The target was a bacterial ketosteroid isomerase-like protein. Its binding site combined a β-strand with backbone available for pairing, a neighbouring cluster of aromatic side chains, and loops bearing prolines, with charged residues scattered between them.

Target sequence: MTTESEVLAVSAAWDAALVRNDAEAVAAVMADGWVYVGPTGPTPKADIVGWIASGQLAHHTMEIVGDARVVAYGDSAIVTARKQSTGAWNGVDYTADEWISEVFVRNADGWLCVLSHKCPTEL

Starting binder, a nanobody: DVQLVESGGGLVQAGGSLRLSCAASGFTLSRYGMYWGRQAPGKGREWVSGIFGSDTNTAYASSVKGRFTISRDNAKNTLYLQMNNLKPEDTALYYCVKSPYTSIFDLLKNPGDDYWGQGTQVTVSS

The structures and binding effects described here may be plausible, but all were computed and none measured. Numbering runs sequentially along each chain, not by an antibody scheme. Mutations were always in the binder, and the partners they touched belong to the target.

The first mutant, Phe105→Leu, replaced a ring in the binder's CDR3 loop that lay against Tyr36, Ile48, Trp51, Leu57 and Trp89. Predicted affinity fell sharply, and no reliable binding pose emerged. In this setting the smaller side chain may have filled the patch poorly. The starting design remained the baseline, the best so far and the parent of the next mutant.

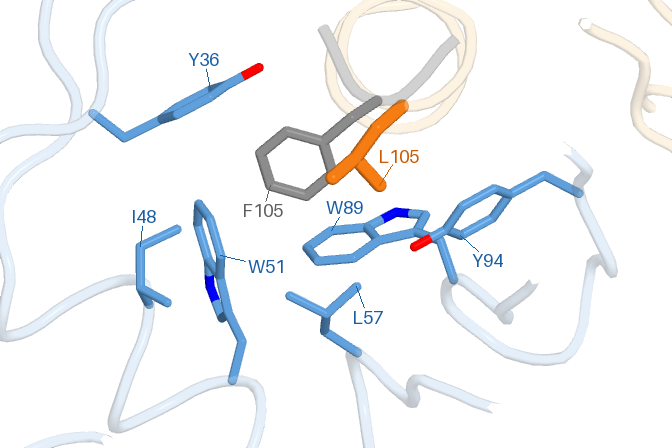
Phe105→Leu near Tyr36, Trp51 and Trp89, with the old side chain gray, the new one orange and target residues blue. Each close-up shows one of several predicted models, with close polar atoms joined by dashes; the text follows the consensus of the predictions, so the two can differ.

Gly53→Asn/Thr56→Leu/Asn57→Leu altered CDR2, where Gly53 grazed Pro120, Thr121 and Leu123, Thr56 hydrogen-bonded to Asp97, and Asn57 bonded to that residue's backbone. The modelled interaction became much weaker. The binder had no clear placement, possibly because leucine side chains cannot make those bonds, though no single mutation could be blamed.

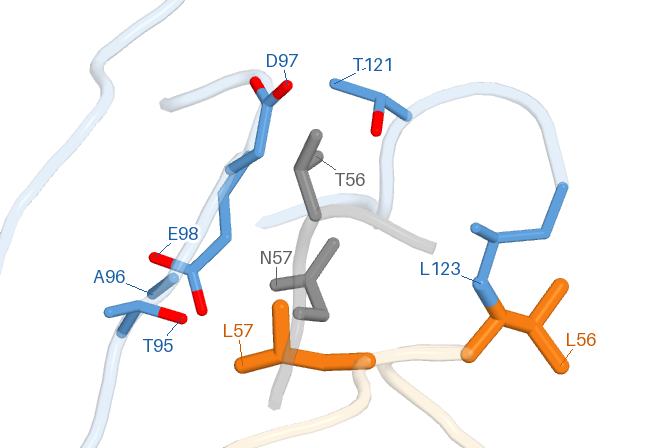
Thr56→Leu/Asn57→Leu beside target Thr95, Ala96 and Asp97.

Thr102→Tyr enlarged a CDR3 residue that only brushed Pro120. The predicted effect was negative. Tyrosine reached both Pro39 and Pro120, so the contacts alone did not explain the decline.

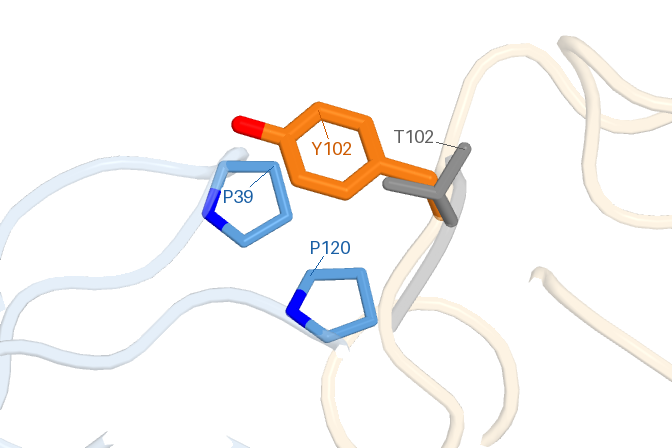
Thr102→Tyr with target Pro39 and Pro120.

Leu108→Val shortened a CDR3 residue that rested on Trp89 and Val92 and hydrogen-bonded to Trp89 through its backbone. This was predicted to stabilize the complex, and the mutant became the baseline. Valine kept both neighbours without the bond. Elsewhere, binder Phe52 gained Pro120, binder Ile104 gained Ala96, and binder Phe105 traded Tyr36, Ile48 and Trp51 for Tyr94. The shorter side chain apparently let the binder settle differently.

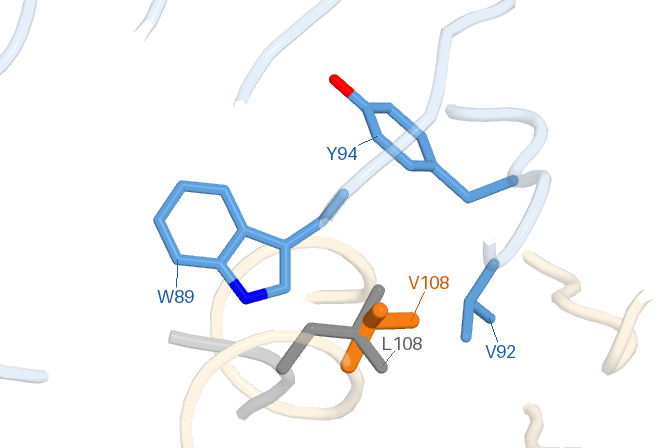
Leu108→Val with target Trp89, Val92 and Tyr94.

Ala59→Val added bulk at a CDR2 position touching Tyr94. Predicted affinity dropped steeply, with no convincing pose. The flanking binder residues, Thr58 and Tyr60, paired backbone to backbone with Thr95 and Asp93, and a branched side chain may have pushed those strands apart.

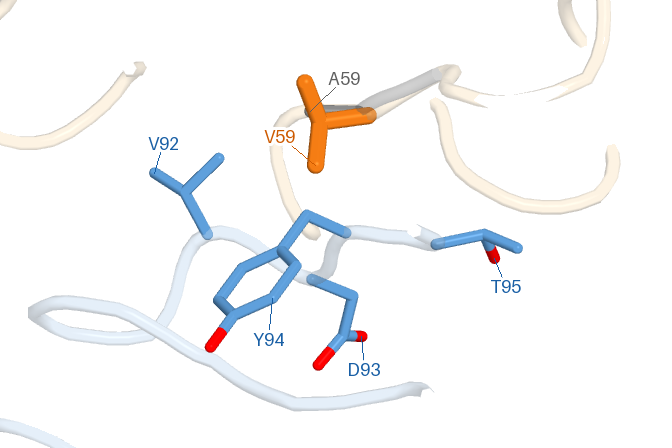
Ala59→Val, overlaid on the baseline pose, beside target Val92 to Thr95.

Ser103→Leu/Phe105→Leu/Lys109→Arg changed CDR3. In the baseline, Ser103 touched Pro39, Phe105 met Leu57, Trp89 and Tyr94, and Lys109 lay against Trp51 and Trp89. The modelled interaction grew stronger, and all three mutations were carried forward. Leu103 added Glu98, Lys118, Cys119 and Pro120, the other two kept their partners, and binder Asp106 gained a hydrogen bond to Tyr36. Fuller packing at 103 was a plausible cause, but was not tested alone. Notice that Phe105→Leu, unfavourable earlier, was accommodated in this new context.

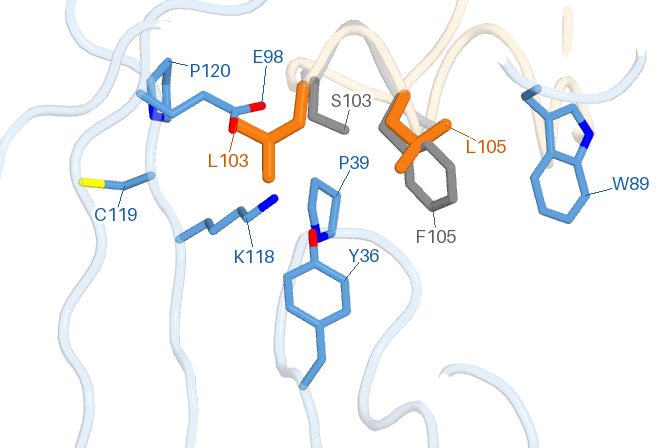
Ser103→Leu/Phe105→Leu among target Pro39, Trp89, Lys118 and Pro120.

Gly53→Leu placed a side chain where CDR2 had no lasting target contact. It was predicted to destabilize the complex. Although leucine reached Glu122 and Leu123, the loop may have needed glycine's backbone freedom.

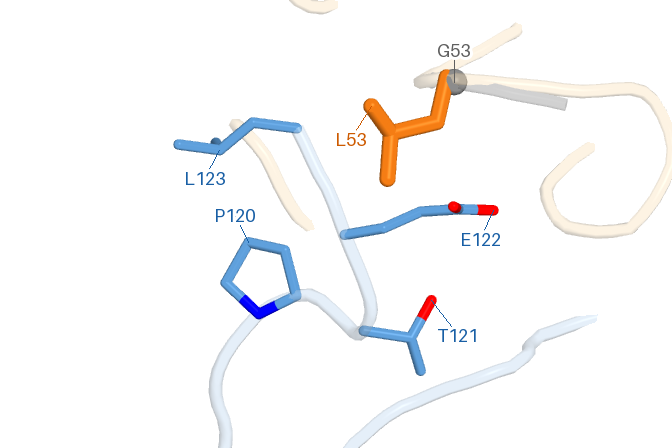
Gly53→Leu beside target Pro120 to Leu123.

Tyr101→His/Asp106→Trp/Arg109→Val replaced a CDR3 tyrosine lying on Pro39 and Thr40, the aspartate bonded to Tyr36, and the arginine against Trp51 and Trp89. The predicted effect was strongly negative. No dependable pose remained, and crowding, a lost hydrogen bond or reduced packing could each have contributed.

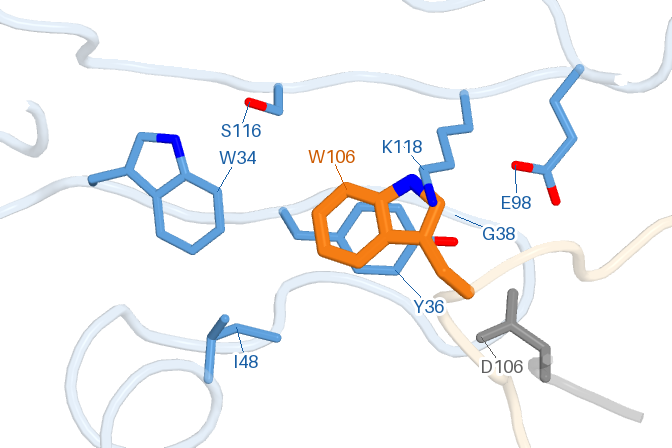
Asp106→Trp, overlaid on the baseline pose, near target Trp34, Tyr36 and Lys118.

Asn57→Gln lengthened the side chain bonded to the backbone of Asp97 by one methylene. The modelled interaction weakened greatly. Glutamine lost the bond and merely skimmed Thr95, while binder Ile104 lost Tyr94 and binder Leu105 lost Trp89. The amide probably needed asparagine's exact reach.

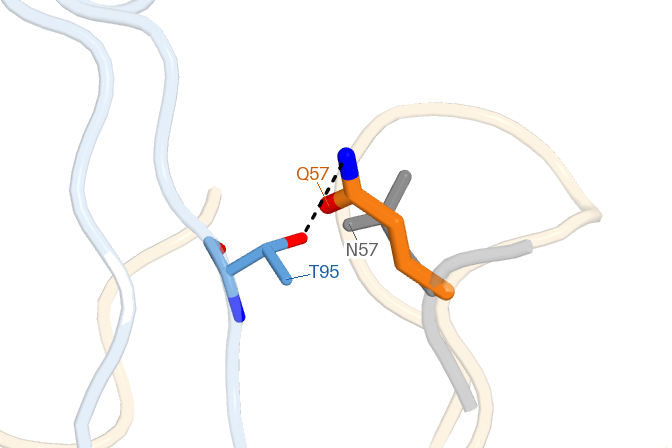
Asn57→Gln near target Thr95, with the baseline binder overlaid on the new pose.

Asp106→Tyr changed only the residue that bonded to Tyr36 and touched Pro39. Predicted affinity fell far below the baseline, and the binder could not be placed with confidence. Together with the tryptophan mutant, this suggested that the position suited a small hydrogen-bond acceptor better than a large ring.

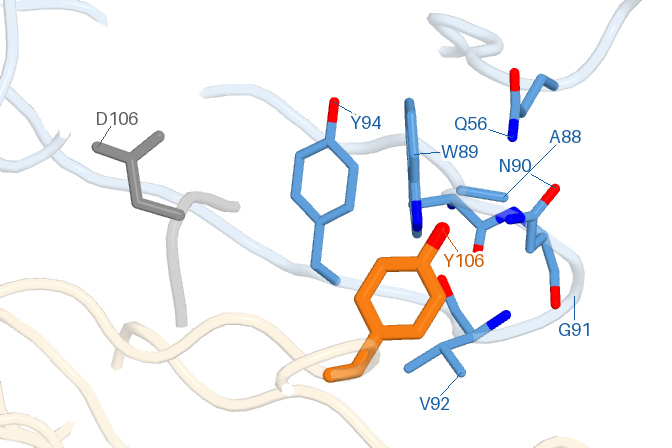
Asp106→Tyr, overlaid on the baseline pose, with target Trp89, Val92 and Tyr94.

Ala59→Val/Leu103→Trp/Leu105→Val reshaped three packing positions: Ala59 on Tyr94, Leu103 among Pro39, Pro120 and their neighbours, and Leu105 on Leu57, Trp89 and Tyr94. The combination was predicted to destabilize the complex severely, leaving no settled pose. Val59 had been damaging alone and might have sufficed, so little could be inferred about the others.

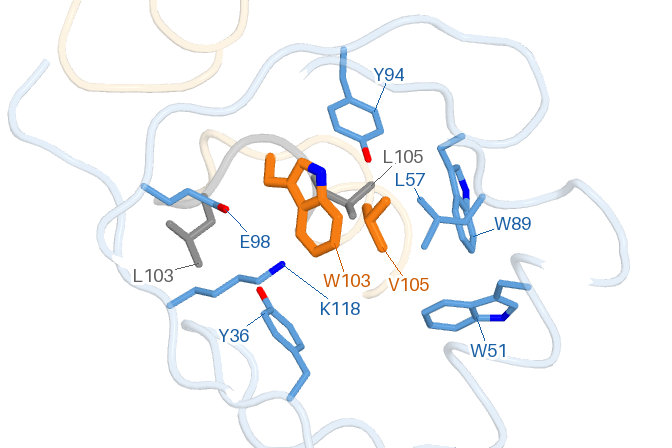
Leu103→Trp/Leu105→Val with target Trp89, Tyr94, Glu98 and Lys118.

Tyr101→Gly removed the side chain covering Pro39 and Thr40. Predicted affinity fell. Glycine retained only a glancing contact with Pro39, suggesting that covering this target loop mattered.

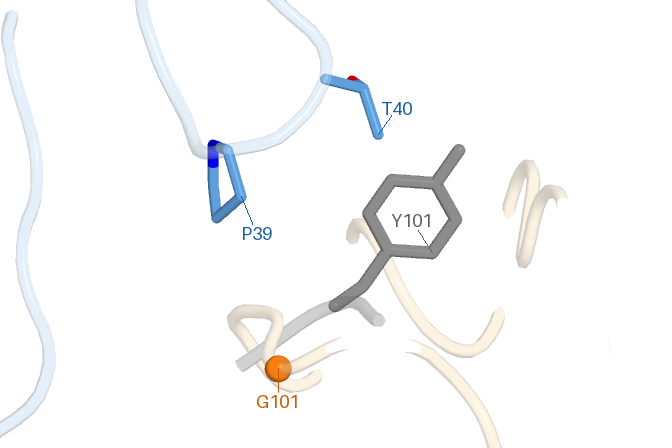
Tyr101→Gly with target Pro39 and Thr40.

Arg109→Asp reversed the charge beside Trp51 and Trp89. The predicted effect was large and negative, and the pose became uncertain. Long, positive side chains can lie favourably against tryptophan rings, which a short carboxylate probably could not do.

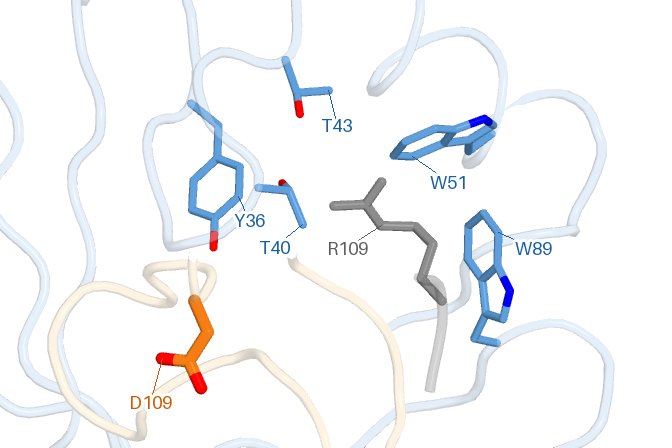
Arg109→Asp, overlaid on the baseline pose, near target Trp51 and Trp89.

Leu103→Glu introduced charge where leucine contacted Pro39, Glu98, Lys118, Cys119 and Pro120. The modelled interaction was far weaker. Glutamate formed a salt bridge with Lys118, but sat near the negative Glu98 and lost Cys119 and Pro120. Binder Asp106 also lost its bond to Tyr36, and binder Ile104 left Tyr94. Repulsion and poorer packing likely outweighed the new bridge.

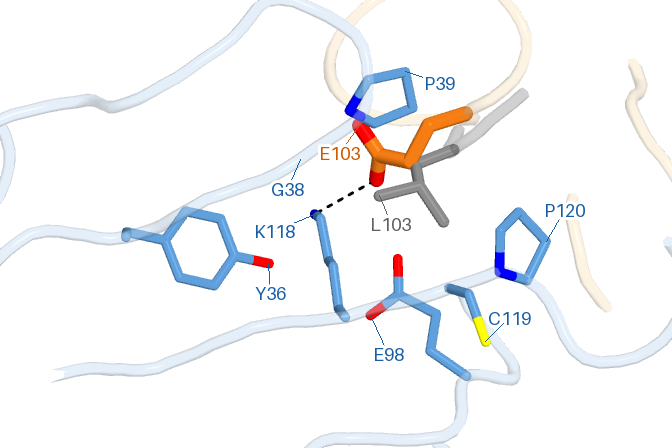
Leu103→Glu with target Pro39, Glu98 and Lys118.

Tyr101→Leu exchanged the ring on Pro39 and Thr40 for an aliphatic side chain. Predicted affinity rose, making this the baseline. Leucine kept the same partners, so the contacts did not explain the gain, though a compact hydrophobic group may have fitted more comfortably.

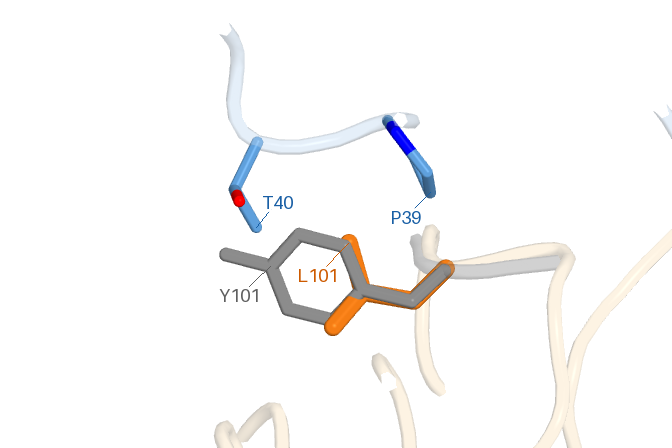
Tyr101→Leu with target Pro39 and Thr40.

Phe52→Tyr/Asn57→Gly/Leu101→Ala altered the CDR2 ring on Pro120 and Leu123, the amide bonded to Asp97, and the leucine on Pro39 and Thr40. A large drop in predicted affinity followed. All three positions were left with faint or unsteady contacts. Binder Thr56 and Ser62 lost their bonds to Asp97 and Gly91 respectively, and binder Leu105 lost Tyr94, suggesting a general loosening that could not be assigned to one mutation.

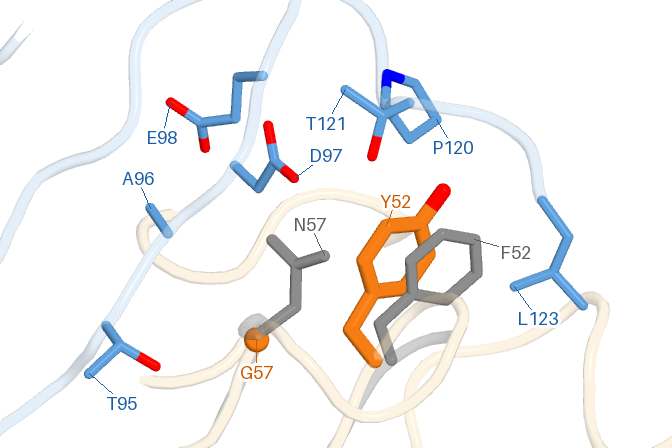
Phe52→Tyr/Asn57→Gly near target Asp97, Pro120 and Leu123.

Leu103→Phe put a ring in leucine's place among Pro39, Glu98, Lys118, Cys119 and Pro120. It was predicted to destabilize the complex markedly. Phenylalanine kept all those partners, but binder Asp106 lost Pro39. The ring may have nudged the loop aside, although so small a contact change hardly explained the size of the effect.

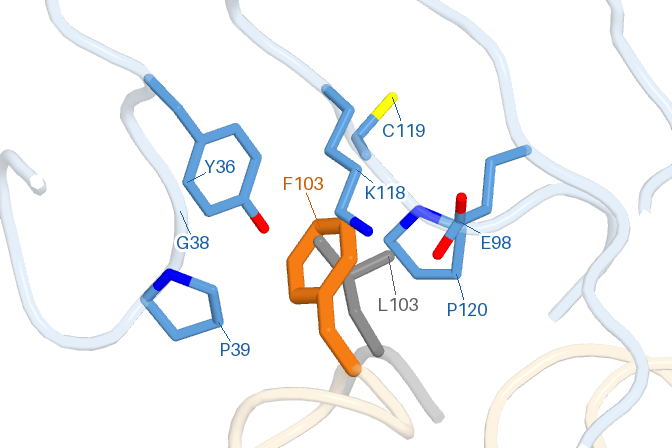
Leu103→Phe with target Pro39, Lys118 and Pro120.

Thr56→Arg lengthened a CDR2 residue that touched and hydrogen-bonded to Asp97. The predicted effect was positive, and the mutation was kept. Arginine formed salt bridges with Asp97 and Glu122, which probably outweighed its closeness to the target's positive Arg82.

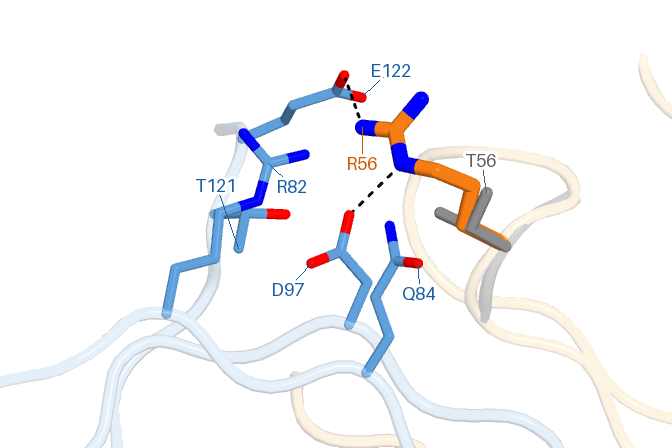
Thr56→Arg with target Arg82, Asp97 and Glu122.

That mutant was the best design overall. It carried Thr56→Arg/Tyr101→Leu/Ser103→Leu/Phe105→Leu/Leu108→Val/Lys109→Arg, with a confidently modelled interface and a predicted interaction much stronger than at the start.

Final sequence: DVQLVESGGGLVQAGGSLRLSCAASGFTLSRYGMYWGRQAPGKGREWVSGIFGSDRNTAYASSVKGRFTISRDNAKNTLYLQMNNLKPEDTALYYCVKSPLTLILDLVRNPGDDYWGQGTQVTVSS

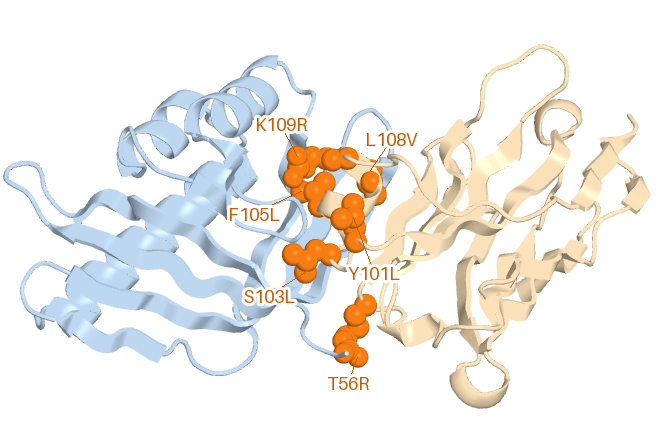
The final complex, with the target pale blue, the binder pale orange and the mutated side chains as orange spheres.

The predictions favoured a binder that paired closely with the target's strand, through the backbones of binder Thr58 and Tyr60, a small alanine between them, and Asn57 reaching the backbone of Asp97. Positive binder residues complemented the acids nearby, with Arg56 meeting Asp97 and Glu122 and the unmutated Lys65 meeting Asp93.

In CDR3, they favoured moderately sized aliphatic side chains: Leu101 and Leu103 around target Pro39, and Ile104, Leu105 and Val108 on the patch formed by target Trp89, Val92 and Tyr94. Alongside these belonged Asp106, bonded to target Tyr36, and a long positive residue at 109 against the tryptophans. The predictions argued against extra bulk at binder positions 53 and 59, rings at 102, 103 and 106, negative charge at 103 and 109, stripping the side chain from 101, and replacing Asn57.